The target is a cytosolic protein from Bacillaceae.

Target sequence: MKTYYDVQKFFRRFGIITYIGNREAEIELSLIELQSLKQEGVISDEDYYQCLGVLSYEKEMAIEKRSGKQ

Starting minibinder: SVLEEVLRFVRERAAREDPSRRRSLERYGRRLERFVKFVRENGGSLSREVIEAVLEALGRKIAAGLPSEEDREELRRLIARLIEEVLRELS

Predicted starting complex, target first:
Amino acid sequence: MKTYYDVQKFFRRFGIITYIGNREAEIELSLIELQSLKQEGVISDEDYYQCLGVLSYEKEMAIEKRSGKQ
Amino acid sequence: SVLEEVLRFVRERAAREDPSRRRSLERYGRRLERFVKFVRENGGSLSREVIEAVLEALGRKIAAGLPSEEDREELRRLIARLIEEVLRELS
């Protein structure tokens, strides 16, 4: 699991759609859904940490882009 | 608080519903509560636009679990009030 697209694909397996039209908001919703999947015990720790890593990176990149080009 | 009003509304409606709708309402009610608490603890990390968009998205997921249009409209009003309260707290 390497990209934000991979995380979206992973979520679709659980019937989860995170589309909003705002990338930062979509990432925040994705983090919420990820925590819920972990809490429900339906994903492995490995999948949890891989998704978390991708989403954390994407969040940092989205914030940098909003602050102007970097 | 408006958050308590939203959670009470969702809990009351969930209690009337079949297991599938009840589970959805309870799930997204907890997610809404968790997000608001996160924002209150870490508000400087998210823009106002992002906070509003996430709260609106969570509101839509809760509304999808409500069978009555009257209840969906009431929820939308409550979510609008919640957004105002949360954003005001960040001022």

All the structures and changes in binding below are computed predictions, and none has been measured.

## Mutant 1: A53Q

In this model, A53Q appears to improve binding. Ala53, on the binder's third helix, only grazes the target's Ile20 and Ala25. The longer glutamine packs against target Ile20 and Asn22 and hydrogen-bonds to Asn22, so reach and a polar tip probably both help. This mutant becomes the parent sequence.

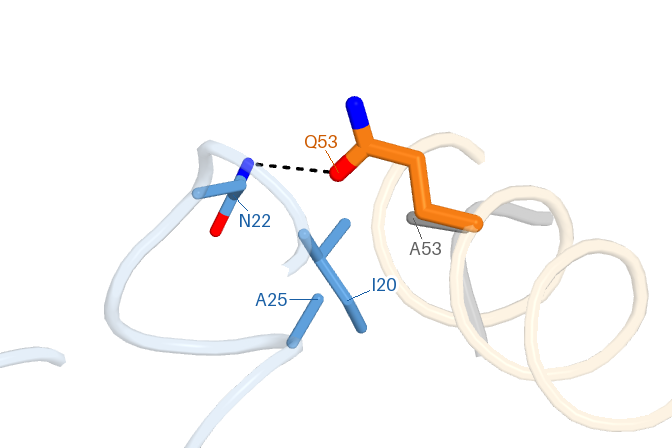
A53Q near target Ile20, Asn22 and Ala25, with the old side chain gray, the new one orange and target residues blue. Only one of the repeated predictions is pictured each time, with dashes for its possible hydrogen bonds; a bond that most other predictions lack is treated as absent in the text.

## Mutant 2: F35Y and E49A

This variant is predicted to engage the target less strongly than the parent sequence. Tyr35, on helix 2, packs on target Ile32 as phenylalanine does, while Ala49 gives up a faint contact with target Asn22. The binder also loses Leu46's packing on target Glu28 and Gln53's hydrogen bond. Either edit could be responsible, and neither is kept.

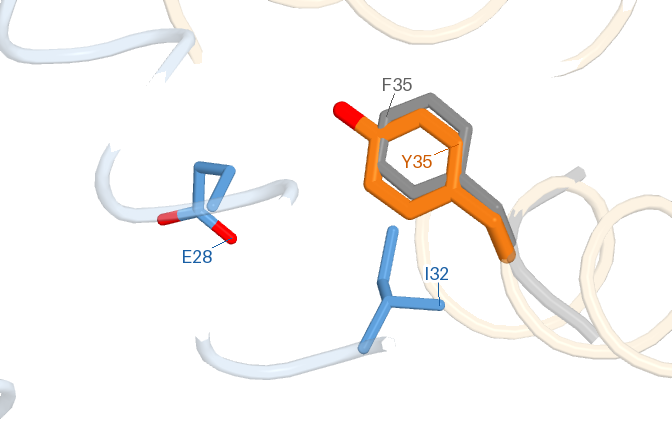
F35Y beside target Glu28 and Ile32.

## Mutant 3: F38K

With F38K in place, the binder plausibly binds better in the model. Phe38, on helix 2, has no steady target contact, whereas lysine forms a salt bridge with target Glu28. That attraction apparently outweighs the like charge of target Lys59 nearby. The edit joins the parent sequence.

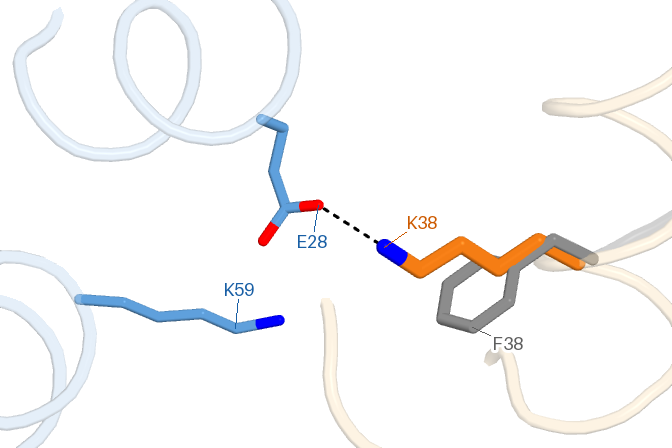
F38K with target Glu28 and Lys59.

## Mutant 4: R27L and S45F

When R27L and S45F are introduced, the predicted complex is weaker. Leucine cannot reproduce Arg27's salt bridge to target Glu40, and the bulky Phe45, in a binder loop, merely brushes target Arg66. Binder Arg34 also loses its hydrogen bond to target Gln39. The cost cannot be assigned to one edit, and both are dropped.

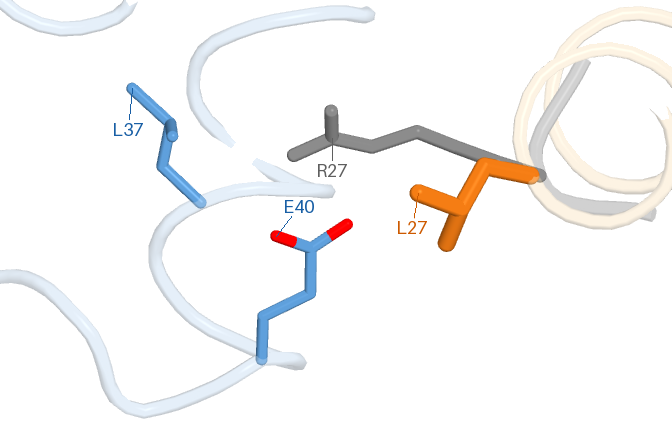
R27L near target Leu37 and Glu40.

## Mutant 5: R31Y and K38T

With R31Y and K38T, the binder is expected to grip the target worse. Tyr31, on helix 2, still packs on target Ile32 and Ser36 and hydrogen-bonds to Glu33 and Ser36, but it cannot make arginine's salt bridge to Glu33. Thr38 loses the bridge to target Glu28. Removing positive charge from opposite this acidic surface is a likely explanation, and the parent sequence stays.

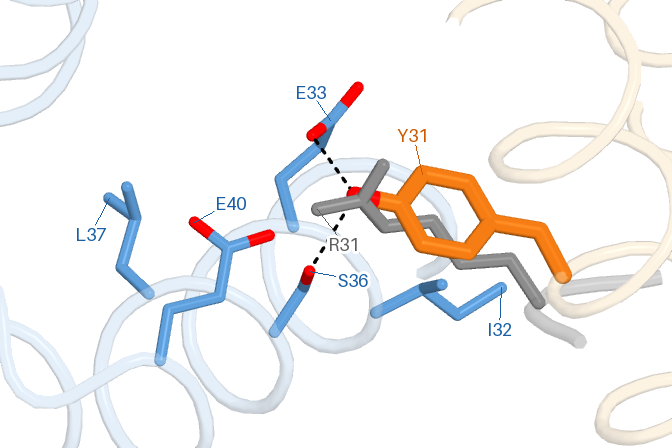
R31Y among target Ile32, Glu33, Ser36, Leu37 and Glu40.

## Mutant 6: G65A

The computed affinity with G65A roughly equals that of the parent sequence. Neither glycine nor alanine makes steady target contact from this spot on helix 3. A backbone hydrogen bond appears between binder Ser45 and target Arg66, without evident benefit. Gly65 stays.

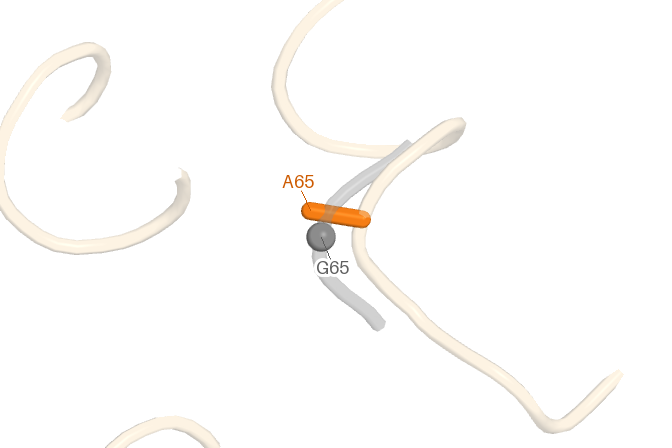
G65A, with no target residue close enough to draw.

## Mutant 7: L46R and E49V

In this model, L46R with E49V appears to weaken binding. Arg46, in the binder loop, trades leucine's packing on target Glu28 for a salt bridge, close to the positive target Lys59. Val49 only skims target Asn22, as glutamate does. Other contacts rearrange, with binder Phe35 leaving target Ile32 and binder Lys61 replacing Arg31 in the bridge to target Glu33. Neither edit is kept.

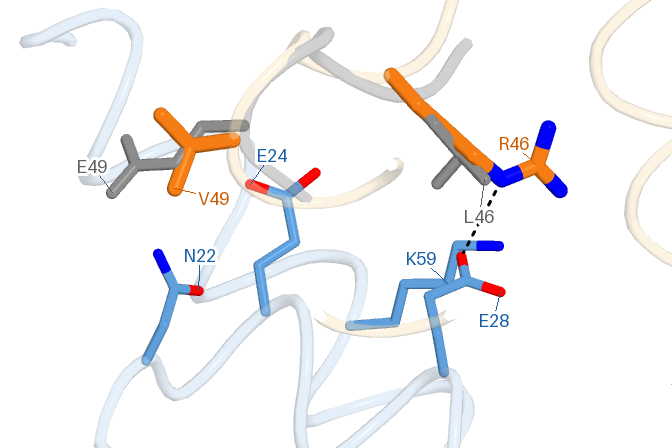
L46R and E49V near target Asn22, Glu24, Glu28 and Lys59.

## Mutant 8: L46K

The L46K variant probably engages the target less strongly than the parent sequence, though this prediction is uncertain. Lysine keeps the packing on target Glu28 and adds a salt bridge, but it sits near target Lys59, and binder Arg31 again loses its bridge to target Glu33. With binder Lys38 already paired to Glu28, more positive charge here may be unwelcome. Leu46 stays.

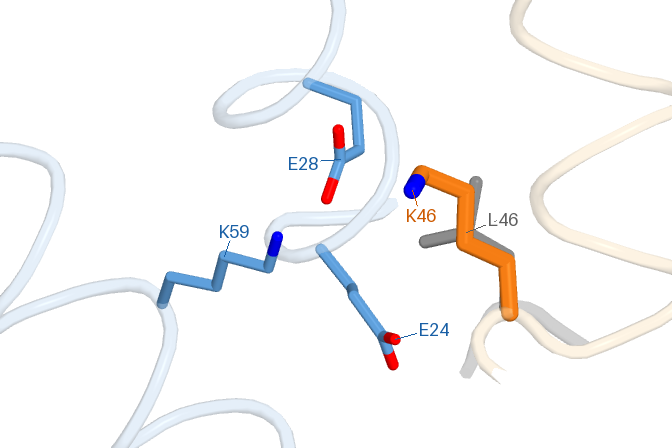
L46K with target Glu24, Glu28 and Lys59.

## Mutant 9: R27A and R34M

With R27A and R34M in place, the modelled binder plausibly binds better. Ala27 surrenders the salt bridge to target Glu40. Met34, also on helix 2, exchanges a hydrogen bond to target Gln39 for packing on Ile32 and Gln35. Covering that nonpolar isoleucine is an appealing explanation, although neither edit is tested alone. Both enter the parent sequence, so Arg27's bridge is evidently dispensable in this pairing.

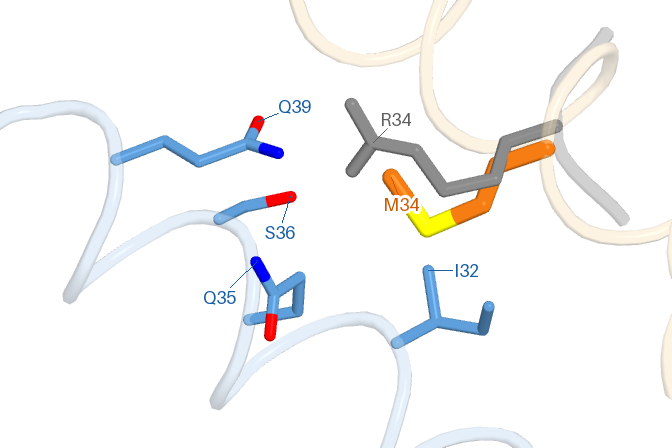
R34M among target Ile32, Gln35, Ser36 and Gln39.

## Mutant 10: S45A and L46M

When S45A and L46M are introduced, the predicted complex is tighter. Ala45 drops serine's faint contacts with target Glu24 and Arg66, while Met46 packs on target Glu28 much as leucine does. The contacts do not explain the gain or show which loop edit supplies it. Both are carried forward.

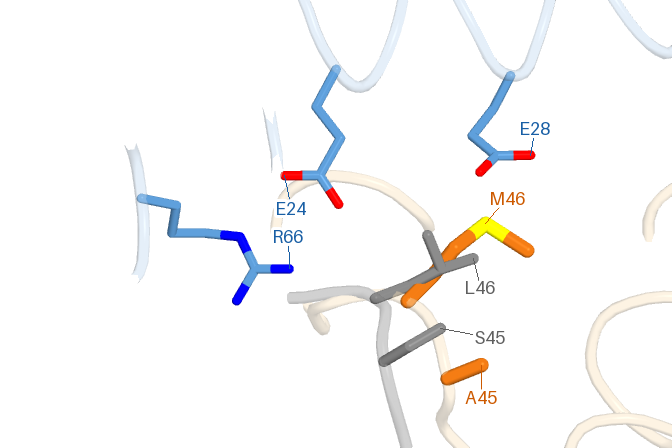
L46M and S45A near target Glu24, Glu28 and Arg66.

## Mutant 11: V2R and M46I

With V2R and M46I, the predicted grip is about the same. Position 2, on helix 1, has no steady target contact as valine or arginine. Ile46 preserves the packing on target Glu28, suggesting that a branched nonpolar side chain also serves. The parent sequence is unchanged.

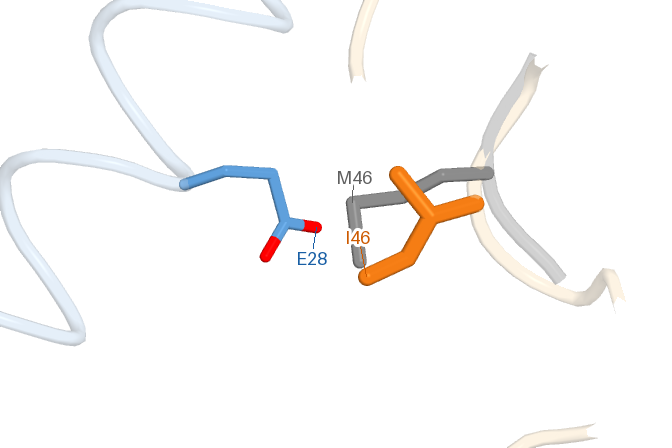
M46I beside target Glu28.

## Mutant 12: R13Q and M46I

The computed affinity with R13Q and M46I about matches that of the parent sequence. Position 13, also on helix 1, makes no lasting target contact before or after, and Ile46 again rests on target Glu28. This supports some tolerance at position 46, but neither edit is adopted.

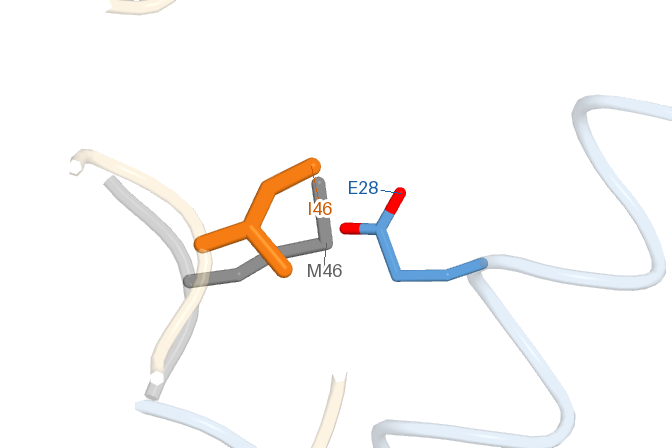
M46I next to target Glu28.

## Mutant 13: Y28H

In this model, Y28H appears to leave binding no better or worse. Tyr28, on helix 2, packs on and hydrogen-bonds to target Glu33, while the shorter histidine has no steady contact. Binder Arg31 gains a hydrogen bond to target Ser36, which might compensate, or the tyrosine may simply contribute little. Tyr28 stays.

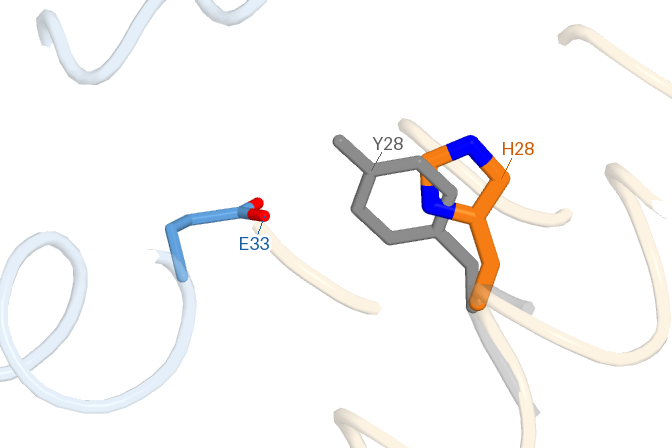
Y28H near target Glu33.

## Mutant 14: R30K and F35I

This variant is predicted to engage the target less strongly than the parent sequence. R30K, on helix 2, only shifts a glancing contact from target Glu40 to Gln39. Ile35 still packs on target Ile32, but binder Tyr28 stops packing on target Glu33. I suspect the loss of the aromatic ring, though this pair cannot establish that. Both edits are discarded.

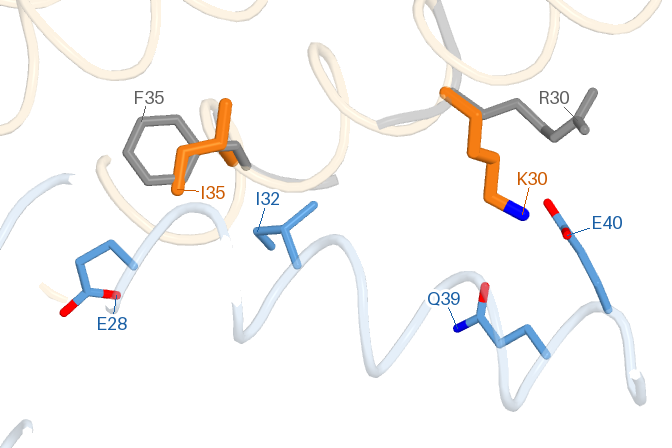
F35I and R30K near target Glu28, Ile32, Gln39 and Glu40.

## Mutant 15: R31T and V50Y

With R31T and V50Y in place, the model suggests far worse binding. In the parent sequence, Arg31 packs on target Ile32, Glu33 and Ser36 and forms salt bridges to Glu33 and Glu40. Val50, on helix 3, sits against target Glu24, Ala25 and Glu28.

The mutant cannot be placed reliably on the target, so its contacts are unknown. Threonine lacks arginine's reach and charge, and tyrosine may be too large for valine's space. Either could be the cause, and neither is kept.

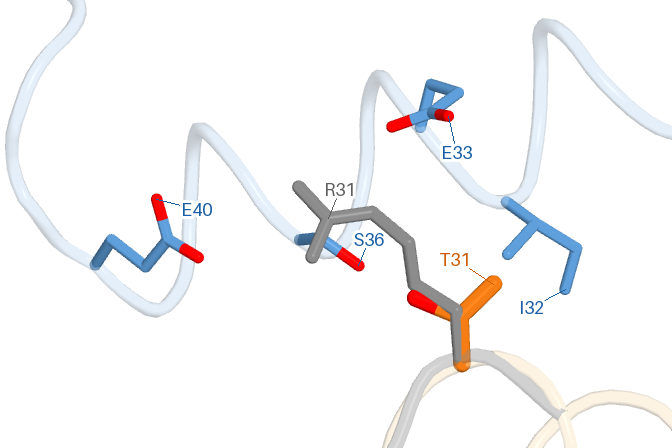
R31T laid onto the earlier design's pose, near target Ile32, Glu33, Ser36 and Glu40.

## Mutant 16: S24I and Y28Q

When S24I and Y28Q are introduced, the predicted complex is essentially no different. Position 24, on helix 2, has no steady target contact either way, and Gln28 loses tyrosine's hold on target Glu33. Together with Y28H, this suggests that Tyr28 matters less than its contacts imply. The parent sequence stays.

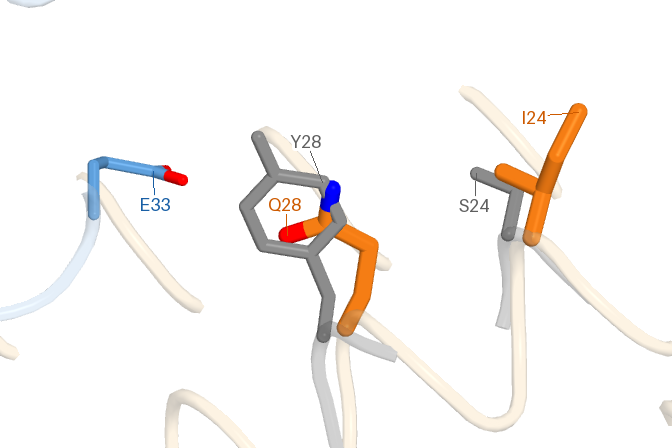
Y28Q and S24I, with target Glu33.

## Mutant 17: G65A

With G65A, now on the updated parent sequence, the binder is expected to grip about the same. The added methyl group again finds nothing on the target to settle against, and the edit is left out.

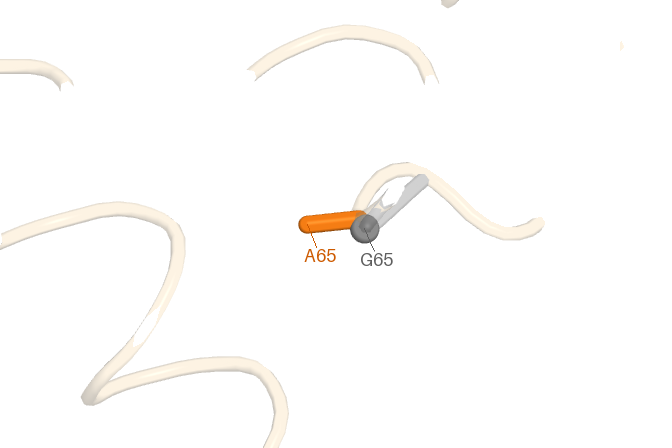
G65A, with no target residue within drawing range.

## Mutant 18: F35R

The predicted affinity with F35R trails far behind that of the parent sequence. Arginine still packs on target Ile32 and forms a salt bridge to target Glu28, but binder Lys38 loses its own bridge to that residue. Binder Arg31 and Met34 also stop packing on target Glu33 and Gln35, respectively. The new salt bridge seems a poor trade for a ring that supports its neighbours, so Phe35 stays.

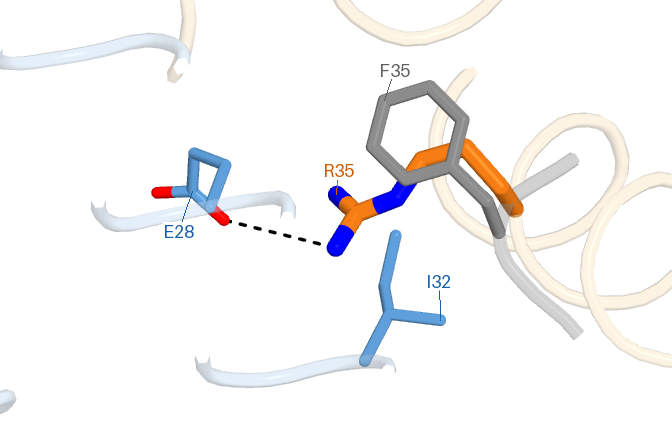
F35R with target Glu28 and Ile32.

## Mutant 19: F35T

In this model, F35T appears to leave the binder far worse at binding. Threonine retains contact with target Ile32, yet the same packing by binder Arg31 and Met34 disappears. Since this happens without any added charge, the phenyl ring's shape and nonpolar surface are probably what matter. The edit is dropped.

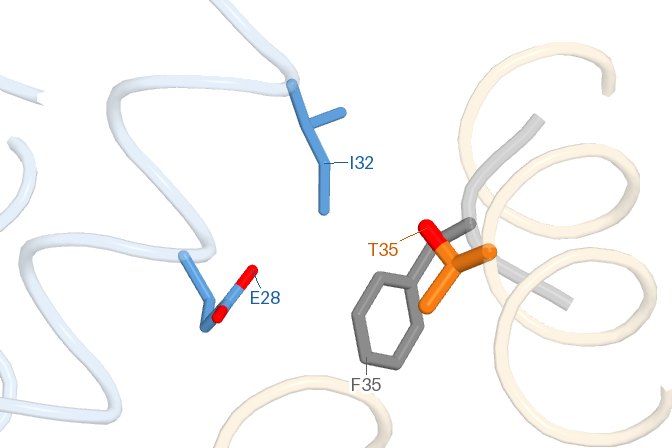
F35T with target Glu28 and Ile32.

## What the predictions favor

The best design is mutant 10, which carries R27A, R34M, F38K, S45A, L46M and A53Q and is predicted to bind far better than the start.

Final sequence: SVLEEVLRFVRERAAREDPSRRRSLEAYGRRLEMFVKKVRENGGAMSREVIEQVLEALGRKIAAGLPSEEDREELRRLIARLIEEVLRELS

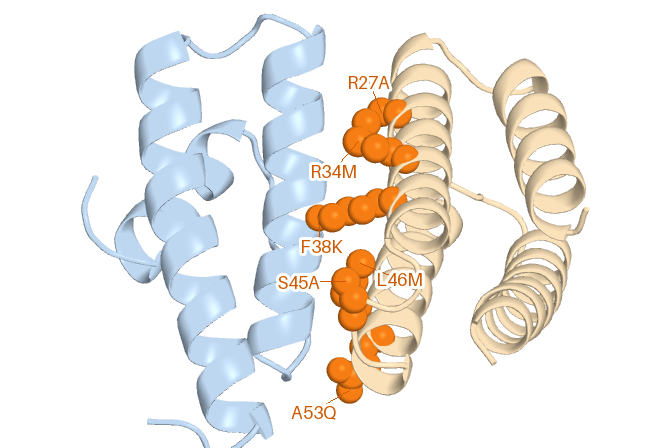
The final complex, with the target pale blue, the binder pale orange and side chains that differ from the start as orange spheres.

On binder helix 2, the predictions favor nonpolar cover for target Ile32, from Phe35 and probably Met34. Positive side chains suit the flanking acids, with Lys38 reaching target Glu28 and Arg31 reaching Glu33 and Glu40, though Arg31 is never changed alone. In the loop, position 46 does well with methionine or isoleucine against Glu28.

On helix 3, the predictions favor Gln53's long, polar side chain at target Ile20 and Asn22. Binder Val50, Val54, Ala57 and Leu58 pack along target Ile20, Ala25 and Leu29, and binder Lys61 hydrogen-bonds to the backbone of target Ile17, but their individual importance is untested.

Binder positions 2, 13, 24, 28 and 65 tolerate the edits tried. The predictions argue against replacing Phe35, removing the charge at 31 and 38 together, or combining a short residue at 31 with a bulky one at 50. They also disfavor crowding target Glu28 with further positive charge from position 35 or, less certainly, 46.